How does an antibody grip a surface that sets charged side chains right beside oily ones? Our site, on ribosomal RNA small subunit methyltransferase D from Hahella, is mostly loop, with glutamates and an arginine close to leucines and prolines. Covering the oily groups is generally favourable, but covering a charge strips away water that something must replace.

Target sequence: MRHKGKSAPELGQLRIIGGSHRGRKLTFPALDGVRPTPDRVRETLFNWLMPIFPGPRCLDVFCGSGALGLEALSRGAADVTFIDQSPVIASHLKSQIQLLRADNASVASADALSWLRAASPNKPWEVVFLDPPFRKEFLAPALQILAERRLLAANAYVYIEAEVELNPLPLPPGWAISRHKTAGQVQYALCLVRQPD

Starting antibody Fv: VH: QVQLQQSDAELVKPGASVKISCKASGYLFTGYAIHWAKQKPEQGLEWIGYINPNNGETKYNEKFKGKATLTADKSSSTAYMQLNSLTSEDSAVYFCKRVLLAHWGQGTTLTVSS VL: DIQMTQSPASLSVSVGETVTITCRASENIGSRLAWYQQKQGKSPQLLVYAASKLEDGVPSRFSGSGSGTQYSLKINSLQSEDFGSYYCQHDGGGPWTFGGGTRLEIK

Predicted complex (target, then binder):
């Protein structure tokens, strides 16, 4: 993937589908590898999550455009933490959160694995979105850190987007796939976390 | 650097068993399935099955059920394939390969000869 | 069970020529197809994944195309190091199914 360099960044658009910000159009930097989860997939995911919204604490790891975390925010997440390594993405997402006047969202410009290894939340996360860059070997280590550091509530949900060739998904022991869908080159999985006694 | 290092060539008699190893390094071993394939001389590749080293789950090509047994040892980051009741039809090069990896193990040549 | 039919089985061509190898799947595989090169006595090496995405480090003279049930690997301006065998593979994460292979002989 070649960086184009000196061109002014183009902005992509995303639309919030439901919740208090339904219909709002937001923007994101159209950088290589930044592709929001399609509207149809986001709608399906949040239909799956309907029984636990509003109220969950959410984490959007490798957030990119922020489409998943922003939707969670609109649907009444207690709070949303966004993580992306790109300062450009992180800075732009902060401006979009400010446009929404959301006081319960924070953005970290950080390497996601390092951030997860160092995280010390006062309360565990209840919903986590994982949409890492494909074929970069980020998913398995991220799942391992989440499980080993006990960062997740009992019965938390972890949503995964991955390339279809990554099969079986590298789920920690005791986790179960609750919902799974494949479209083209991408698989989408909602996983239920179970911690050992 | 990701590497899959397979055990050395084997020469065995018909009716014996053999265990071929595939030692992984340079990545999180438990995060990725290991697949195995067979290639007879001047012939194509044939999928044998995979093992998920995280939980020991396996899936086999029906043709190889009862012939091949796949295992993994997390502590040594090594996958194994045992082949039973060997015949001359089992003479081949056997490869391991991780999902999403650009290259395969170097291959293990098995010769079954009386 | 998905079957991959690869053609031709062998091909003799000169350096500098353009070569096309094809694979037909028994059903729609959604572009979940890989191409490998295998030199004599060596393990296979990945060239293309997801039907059309070139693996890092693979020369740009290689390209993959196709969708549904029909796929192709094209080698433009063949080089002497390109001889060997080529295989397609349905790679949806397993089970794997390979094409029968194409032996590419240069001369």
């Amino acid at each position: 993937m070649r960086h184009k360099g000196k061109s002014a960044p183009e902005l992509g658009q995303l639309r919030i589908i439901g919740g208090s910000h339904r219909g709002r159009k937001l923007t994101f930097p159209a950088l290589d590898g930044v592709r929001p989860t399609p509207d149809r997939v986001r709608e399906t995911l949040f239909n799956w999550l309907m029984p636990i919204f509003p109220g969950p604490r959410c984490l959007d790891v490798f957030c990119g455009s922020g489409a998943l975390g922003l939707e969670a925010l609109s649907r009444g997440a207690a709070d949303v933490t966004f993580i992306d390594q790109s300062p450009v993405i992180a800075s732009h997402l902060k401006s979009q959160i400010q446009l929404l006047r959301a006081d319960n969202a924070s953005v970290a410009s950080a390497d996601a694995l390092s951030w997860l290894r160092a995280a010390s939340p006062n309360k565990p996360w209840e919903v986590v979105f994982l949409d890492p860059p494909f074929r970069k070997e980020f998913l398995a280590p991220a799942l391992q850190i989440l499980a080993e550091r006990r960062l997740l509530a009992a019965n938390a949900y972890v949503y995964i987007e991955a390339e279809v060739e990554l099969n079986p998904l590298p789920l920690p022991p005791g986790w179960a796939i609750s919902r799974h869908k494949t479209a083209g080159q991408v698989q989408y999985a909602l996983c239920l976390v179970r911690q050992p006694d | 650097q990701v590497q899959l290092q397979q055990s050395d060539a084997e020469l065995v008699k018909p009716g014996a068993s053999v265990k071929i190893s595939c030692k992984a390094s340079g990545y999180l071993f438990t995060g990725y399935a290991i697949h195995w394939a067979k290639q007879k001389p001047e012939q194509g590749l044939e999928w044998i099955g995979y093992i998920n080293p995280n939980n020991g789950e396996t899936k086999y090509n029906e043709k190889f059920k009862g012939k091949a047994t796949l295992t993994a040892d997390k502590s040594s980051s090594t996958a194994y394939m045992q082949l039973n009741s060997l015949t001359s039809e089992d003479s081949a090069v056997y490869f391991c390969k991780r999902v999403l990896l650009a290259h395969w193990g170097q291959g293990t040549t098995l010769t079954v000869s009386s | 069970d998905i079957q991959m039919t690869q053609s031709p089985a062998s091909l003799s061509v000169s350096v500098g020529e353009t070569v096309t190898i094809t694979c037909r799947a028994s059903e729609n595989i959604g572009s979940r197809l890989a191409w490998y090169q295998q030199k004599q006595g060596k393990s296979p090496q990945l060239l293309v994944y997801a039907a059309s995405k070139l693996e890092d480090g693979v020369p740009s003279r290689f390209s993959g195309s196709g969708s549904g049930t029909q796929y192709s690997l094209k080698i433009n301006s063949l080089q002497s190091e390109d001889f060997g065998s080529y295989y397609c593979q349905h790679d949806g994460g397993g089970p794997w199914t390979f094409g029968g292979g194409t032996r590419l002989e240069i001369k």

All structures and binding outcomes here come from a model, and none has been measured. Binder residues are marked heavy or light and numbered sequentially along each chain, rather than by an antibody convention. Each candidate is built on and compared with the reference, the best design so far, beginning with this Fv.

True or false: heavy L100R strengthens binding to the target.

Prediction: false; binding gets weaker. The leucine, in CDR-H3, rests against target R135, E163, E165 and L166, whereas the candidate finds no reliable pose. Two glutamates might seem to invite an arginine, but it probably fits poorly here and may repel R135.

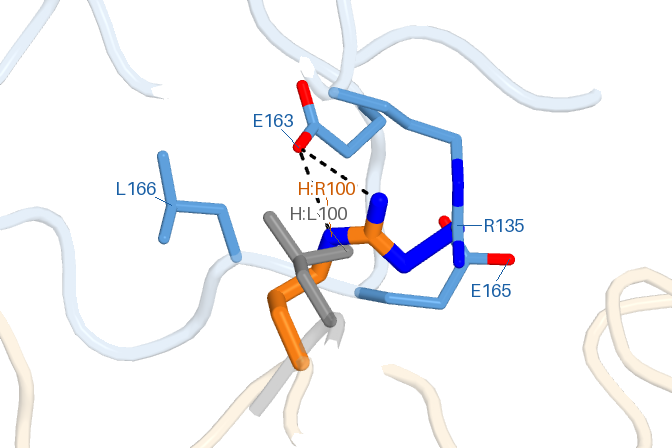
Heavy L100R near target R135, E163, E165 and L166, with the old side chain gray, the new one orange and target residues blue. Dashes in these pictures mark polar contacts in a single prediction; the text counts only contacts that most of the models share.

Can heavy L28V with light S31T be regarded as beneficial for engaging the target?

Prediction: no, it is detrimental. Heavy L28 lies against target A140 and Q144, and the backbone of light S31 hydrogen-bonds to Q185. The candidate's placement is uncertain. Both substitutions branch close to the backbone, and valine shortens the reach, but we cannot say which matters.

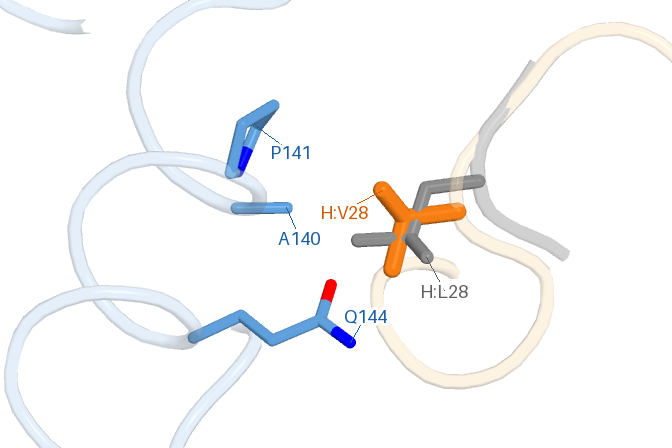
Heavy L28V beside target A140, P141 and Q144.

Tighter or looser binding after light D91N?

Prediction: much tighter. The aspartate, in CDR-L3, presses against target E165, acid against acid. Asparagine only grazes V164 and E165, so the likely benefit is relief from repulsion with little change in shape. Heavy N52 loses target P168, but heavy A33 reaches it, and heavy H35 and N54 gain hydrogen bonds to the target backbone at N167 and P170. This becomes the reference.

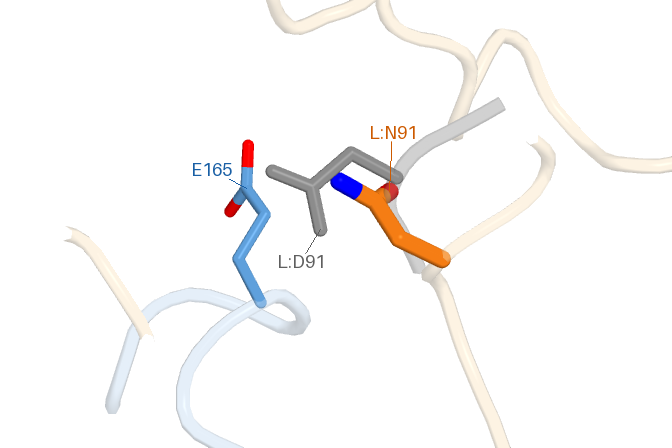
Light D91N beside target E165.

Does light G92S/W96H favour or disfavour binding?

Prediction: it disfavours binding. Position 92 makes no lasting contact either way. Histidine, unlike the tryptophan, touches and hydrogen-bonds to target N167, and light R32 gains a bond to T182, but light G93 loses its backbone bond to N167. These exchanges do not clearly explain the decline.

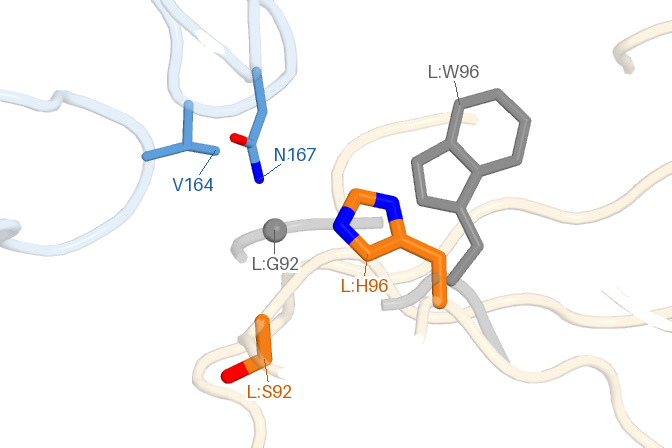
Light G92S/W96H with target V164 and N167.

Does light R32K leave binding better or worse than the reference?

Prediction: far worse. This CDR-L1 arginine lies on target V164 and hydrogen-bonds to the backbone of G184. With lysine, the model cannot settle on a pose. The charge is conserved, so in this setting the arginine's broad hydrogen-bonding head may be what is missed.

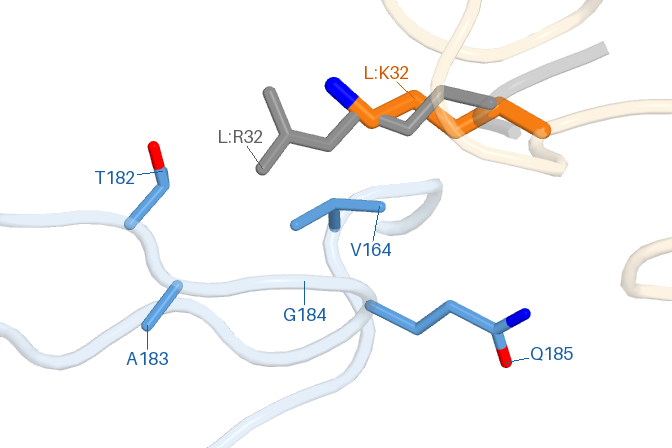
Light R32K near target V164, T182, G184 and Q185.

True or false: heavy L100G with light R32K strengthens binding.

Prediction: false; binding weakens. Glycine merely brushes target E165, where leucine covers E163, E165 and L166. Lysine keeps V164 but loses the G184 bond. Heavy V99 picks up target L166 and N167, while heavy N54 and N55 lose backbone bonds at P170 and L171, respectively. The rearrangement apparently fails to repay the losses.

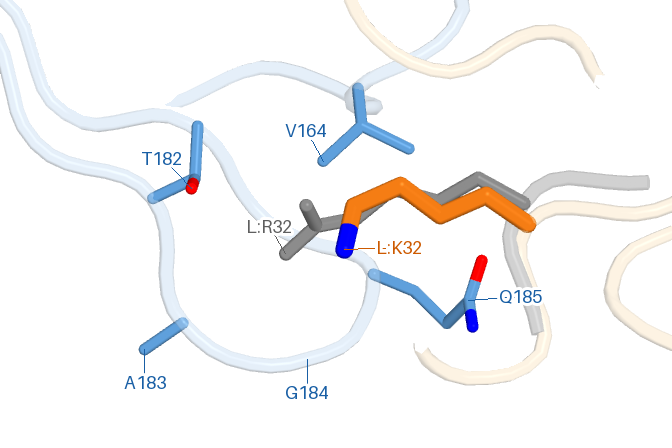
Light R32K with target V164, T182, G184 and Q185.

Is heavy L100Y with light S31N/R32K/G92K beneficial?

Prediction: no, it is strongly detrimental. No trustworthy pose emerges to preserve the leucine's packing or the bonds from light S31 and R32 to target Q185 and G184. Tyrosine may crowd the leucine's space, but R32K already does badly alone on this reference, so the other substitutions cannot be judged.

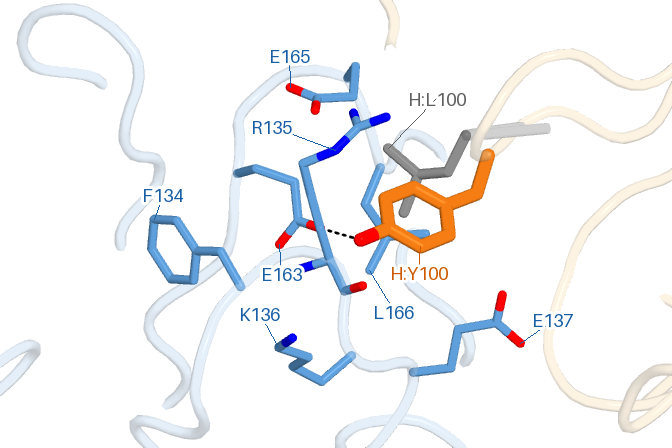
Heavy L100Y among target R135, E137, E163, E165 and L166.

Tighter or looser after heavy L28F/N54M with light G92S/W96H?

Prediction: tighter. Phenylalanine keeps the leucine's contacts with target A140 and P141, gives up Q144, and bonds through its backbone to E137. In CDR-H2, methionine trades the asparagine's bonds to the P170 and L171 backbone for packing on A140 and P170. Light S92 has no persistent contact, and light H96 just skims N167. The salt bridge from heavy R98 to target E137 is among the bonds lost.

Since the light pair does worse by itself, the heavy pair plausibly helps by covering nonpolar surface, though neither member is isolated. All four substitutions enter the reference.

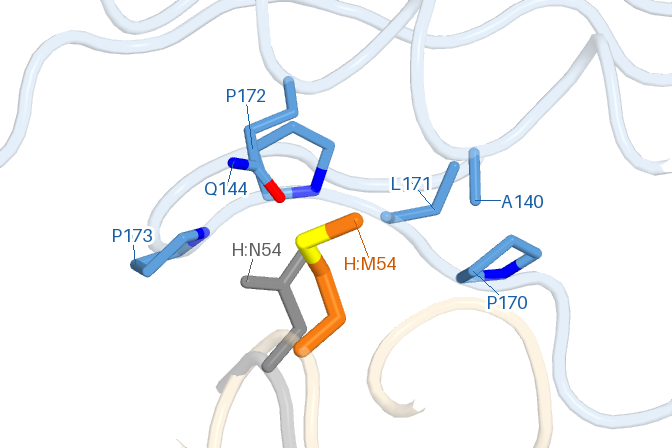
Heavy N54M near target A140, Q144, P170 and L171.

Does heavy M54N with light N91D favour or disfavour binding?

Prediction: it strongly disfavours binding. In the reference, methionine covers target A140 and P170, while light N91 now hydrogen-bonds to the E165 backbone and, through its own backbone, to N167. Reverting both leaves the pose unresolved. That fits renewed repulsion from E165, although lost packing may contribute.

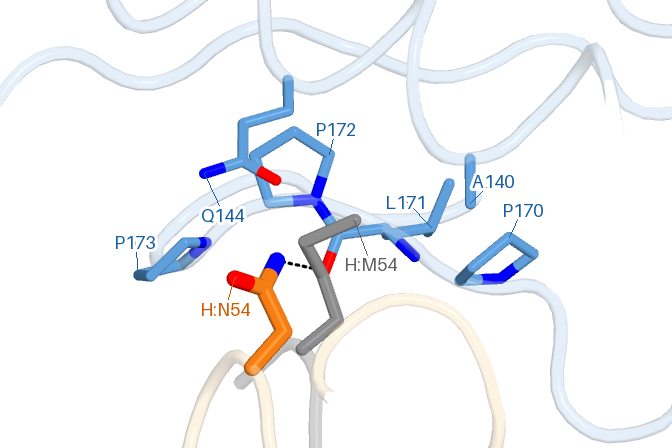
Heavy M54N near target A140, Q144, P170 and L171.

Is binding better or worse with heavy M54V?

Prediction: worse. Valine touches target P170 and L171 but no longer reaches A140, and a new bond from light K53 to Q185 does not compensate. Length seems to matter here as well as oiliness.

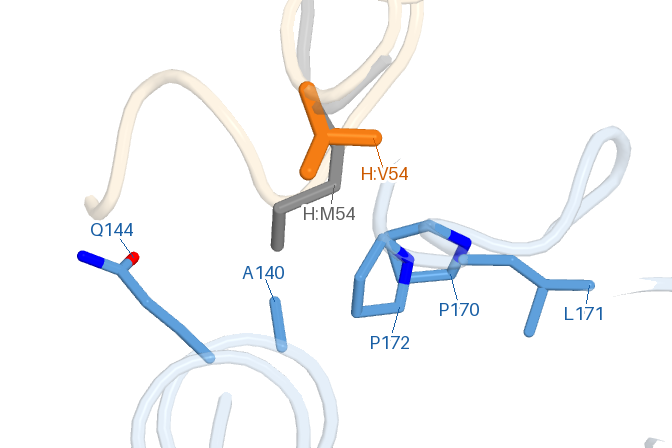
Heavy M54V with target A140, P170 and L171.

True or false: heavy V99K with light K53H strengthens binding.

Prediction: false; binding gets much weaker. Heavy V99 sits against target E165, and light K53 against Q185. The candidate has no dependable binding geometry. Lysine may be too long or too costly to bury despite the nearby acid, but the histidine could equally be responsible.

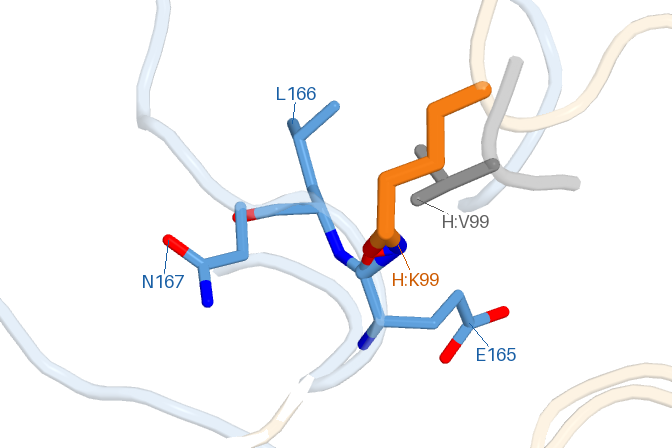
Heavy V99K beside target E165, L166 and N167.

Can heavy L100I be regarded as beneficial?

Prediction: no, it is detrimental. Isoleucine retains target E163 and E165 but exchanges R135 for L166. Because the two side chains are isomers, the position of the branch probably matters.

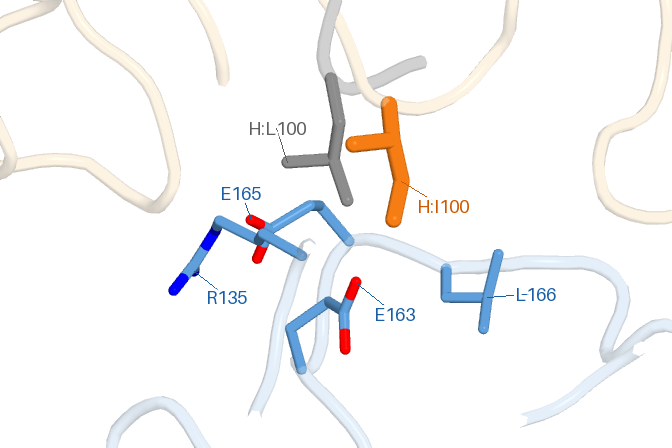
Heavy L100I among target R135, E163, E165 and L166.

Tighter or looser after heavy Y32L/N52E?

Prediction: much looser. The tyrosine spans target E137 and L166, and the asparagine touches P168 and bonds to the L169 backbone. The candidate cannot be placed with confidence. Losing the ring could hurt, as could bringing a charge that cannot donate hydrogen bonds against this nonpolar loop.

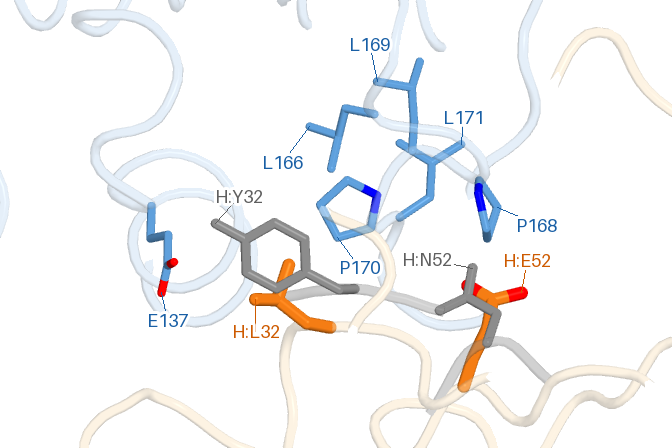
Heavy Y32L/N52E near target E137, L166, P168 and L169.

Does heavy Y50N/N55V with light G30N/E55A favour or disfavour binding?

Prediction: it strongly disfavours binding. Heavy Y50 lies on target P168, heavy N55 bonds to the L171 backbone and touches P173, light G30 grazes G184, and light E55 forms a salt bridge with R135. No convincing pose survives. A ring, a hydrogen-bonding amide and a charge go together, so we cannot apportion the loss.

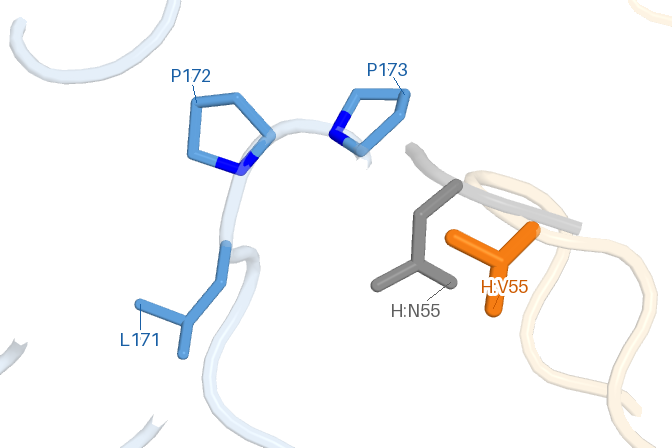
Heavy N55V beside target L171, P172 and P173.

Does heavy Y27H/V99F with light G30E/Y49M leave binding better or worse?

Prediction: worse. Histidine loses a faint contact with target E137, phenylalanine adds L166 to E165, glutamate bonds to T182, and methionine keeps R135 and E165. Heavy Y32 gains target A140 and P170, but heavy F28 loses its E137 bond and heavy N52 lets go of P168 and L169. The new contacts may come at the cost of better ones.

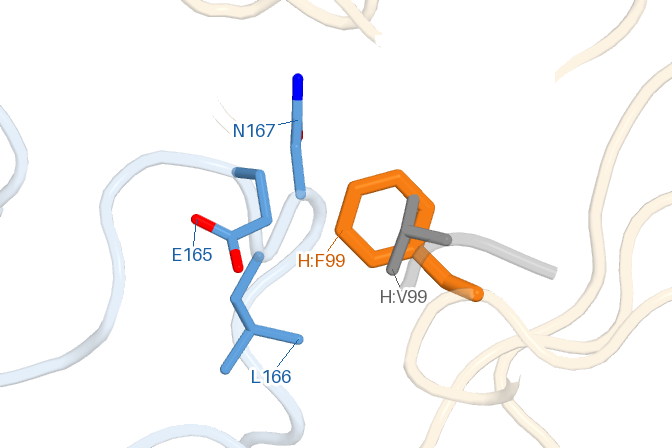
Heavy V99F beside target E165, L166 and N167.

True or false: light R32K/G93D strengthens binding.

Prediction: true, binding improves. In this reference the arginine touches target V164 but already lacks the G184 bond, so lysine may have less to lose than before. It keeps V164 and adds T182. Aspartate gives up the glycine's slight contact with N167, while the backbone of neighbouring light S92 gains a bond there. Neither substitution earns the credit alone, and both are kept.

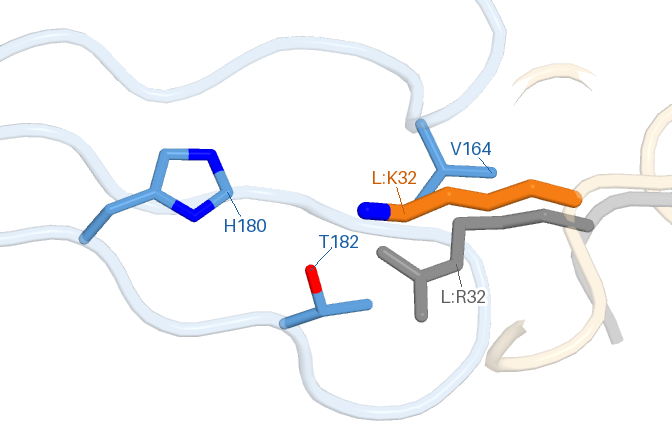
Light R32K near target V164, H180 and T182.

That candidate is the best overall, carrying heavy L28F/N54M and light R32K/D91N/G92S/G93D/W96H. Its modelled interface is confident, and it is predicted to bind far better than the starting Fv.

Final sequence: VH: QVQLQQSDAELVKPGASVKISCKASGYFFTGYAIHWAKQKPEQGLEWIGYINPMNGETKYNEKFKGKATLTADKSSSTAYMQLNSLTSEDSAVYFCKRVLLAHWGQGTTLTVSS VL: DIQMTQSPASLSVSVGETVTITCRASENIGSKLAWYQQKQGKSPQLLVYAASKLEDGVPSRFSGSGSGTQYSLKINSLQSEDFGSYYCQHNSDGPHTFGGGTRLEIK

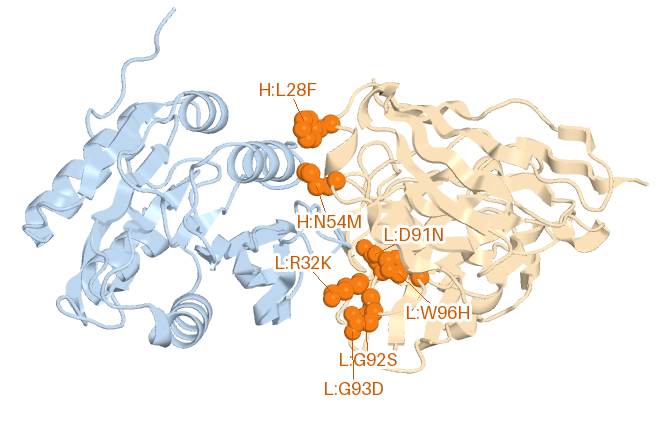
The whole final complex, with the target pale blue, the binder pale orange and side chains that differ from the start as orange spheres.

So what does this target want? Most clearly, the predictions favour a neutral amide at light 91, with no acid facing target E165. At heavy 100 they favour leucine against target R135, E163 and E165, over arginine, glycine or even isoleucine. For the nonpolar surface at target A140, P141 and P170, they favour methionine over valine at heavy 54, with phenylalanine accompanying it at heavy 28.

They also support keeping rings at heavy 32 and 50, asparagines at heavy 52 and 55 to bond to the target backbone, and light E55 opposite target R135, though these are changed only in groups. Light 32 carries a long basic side chain over target V164, with the choice depending on the rest of the design. Avoid shortening the nonpolar anchors, and do not assume that a positive charge helps just because a glutamate is near.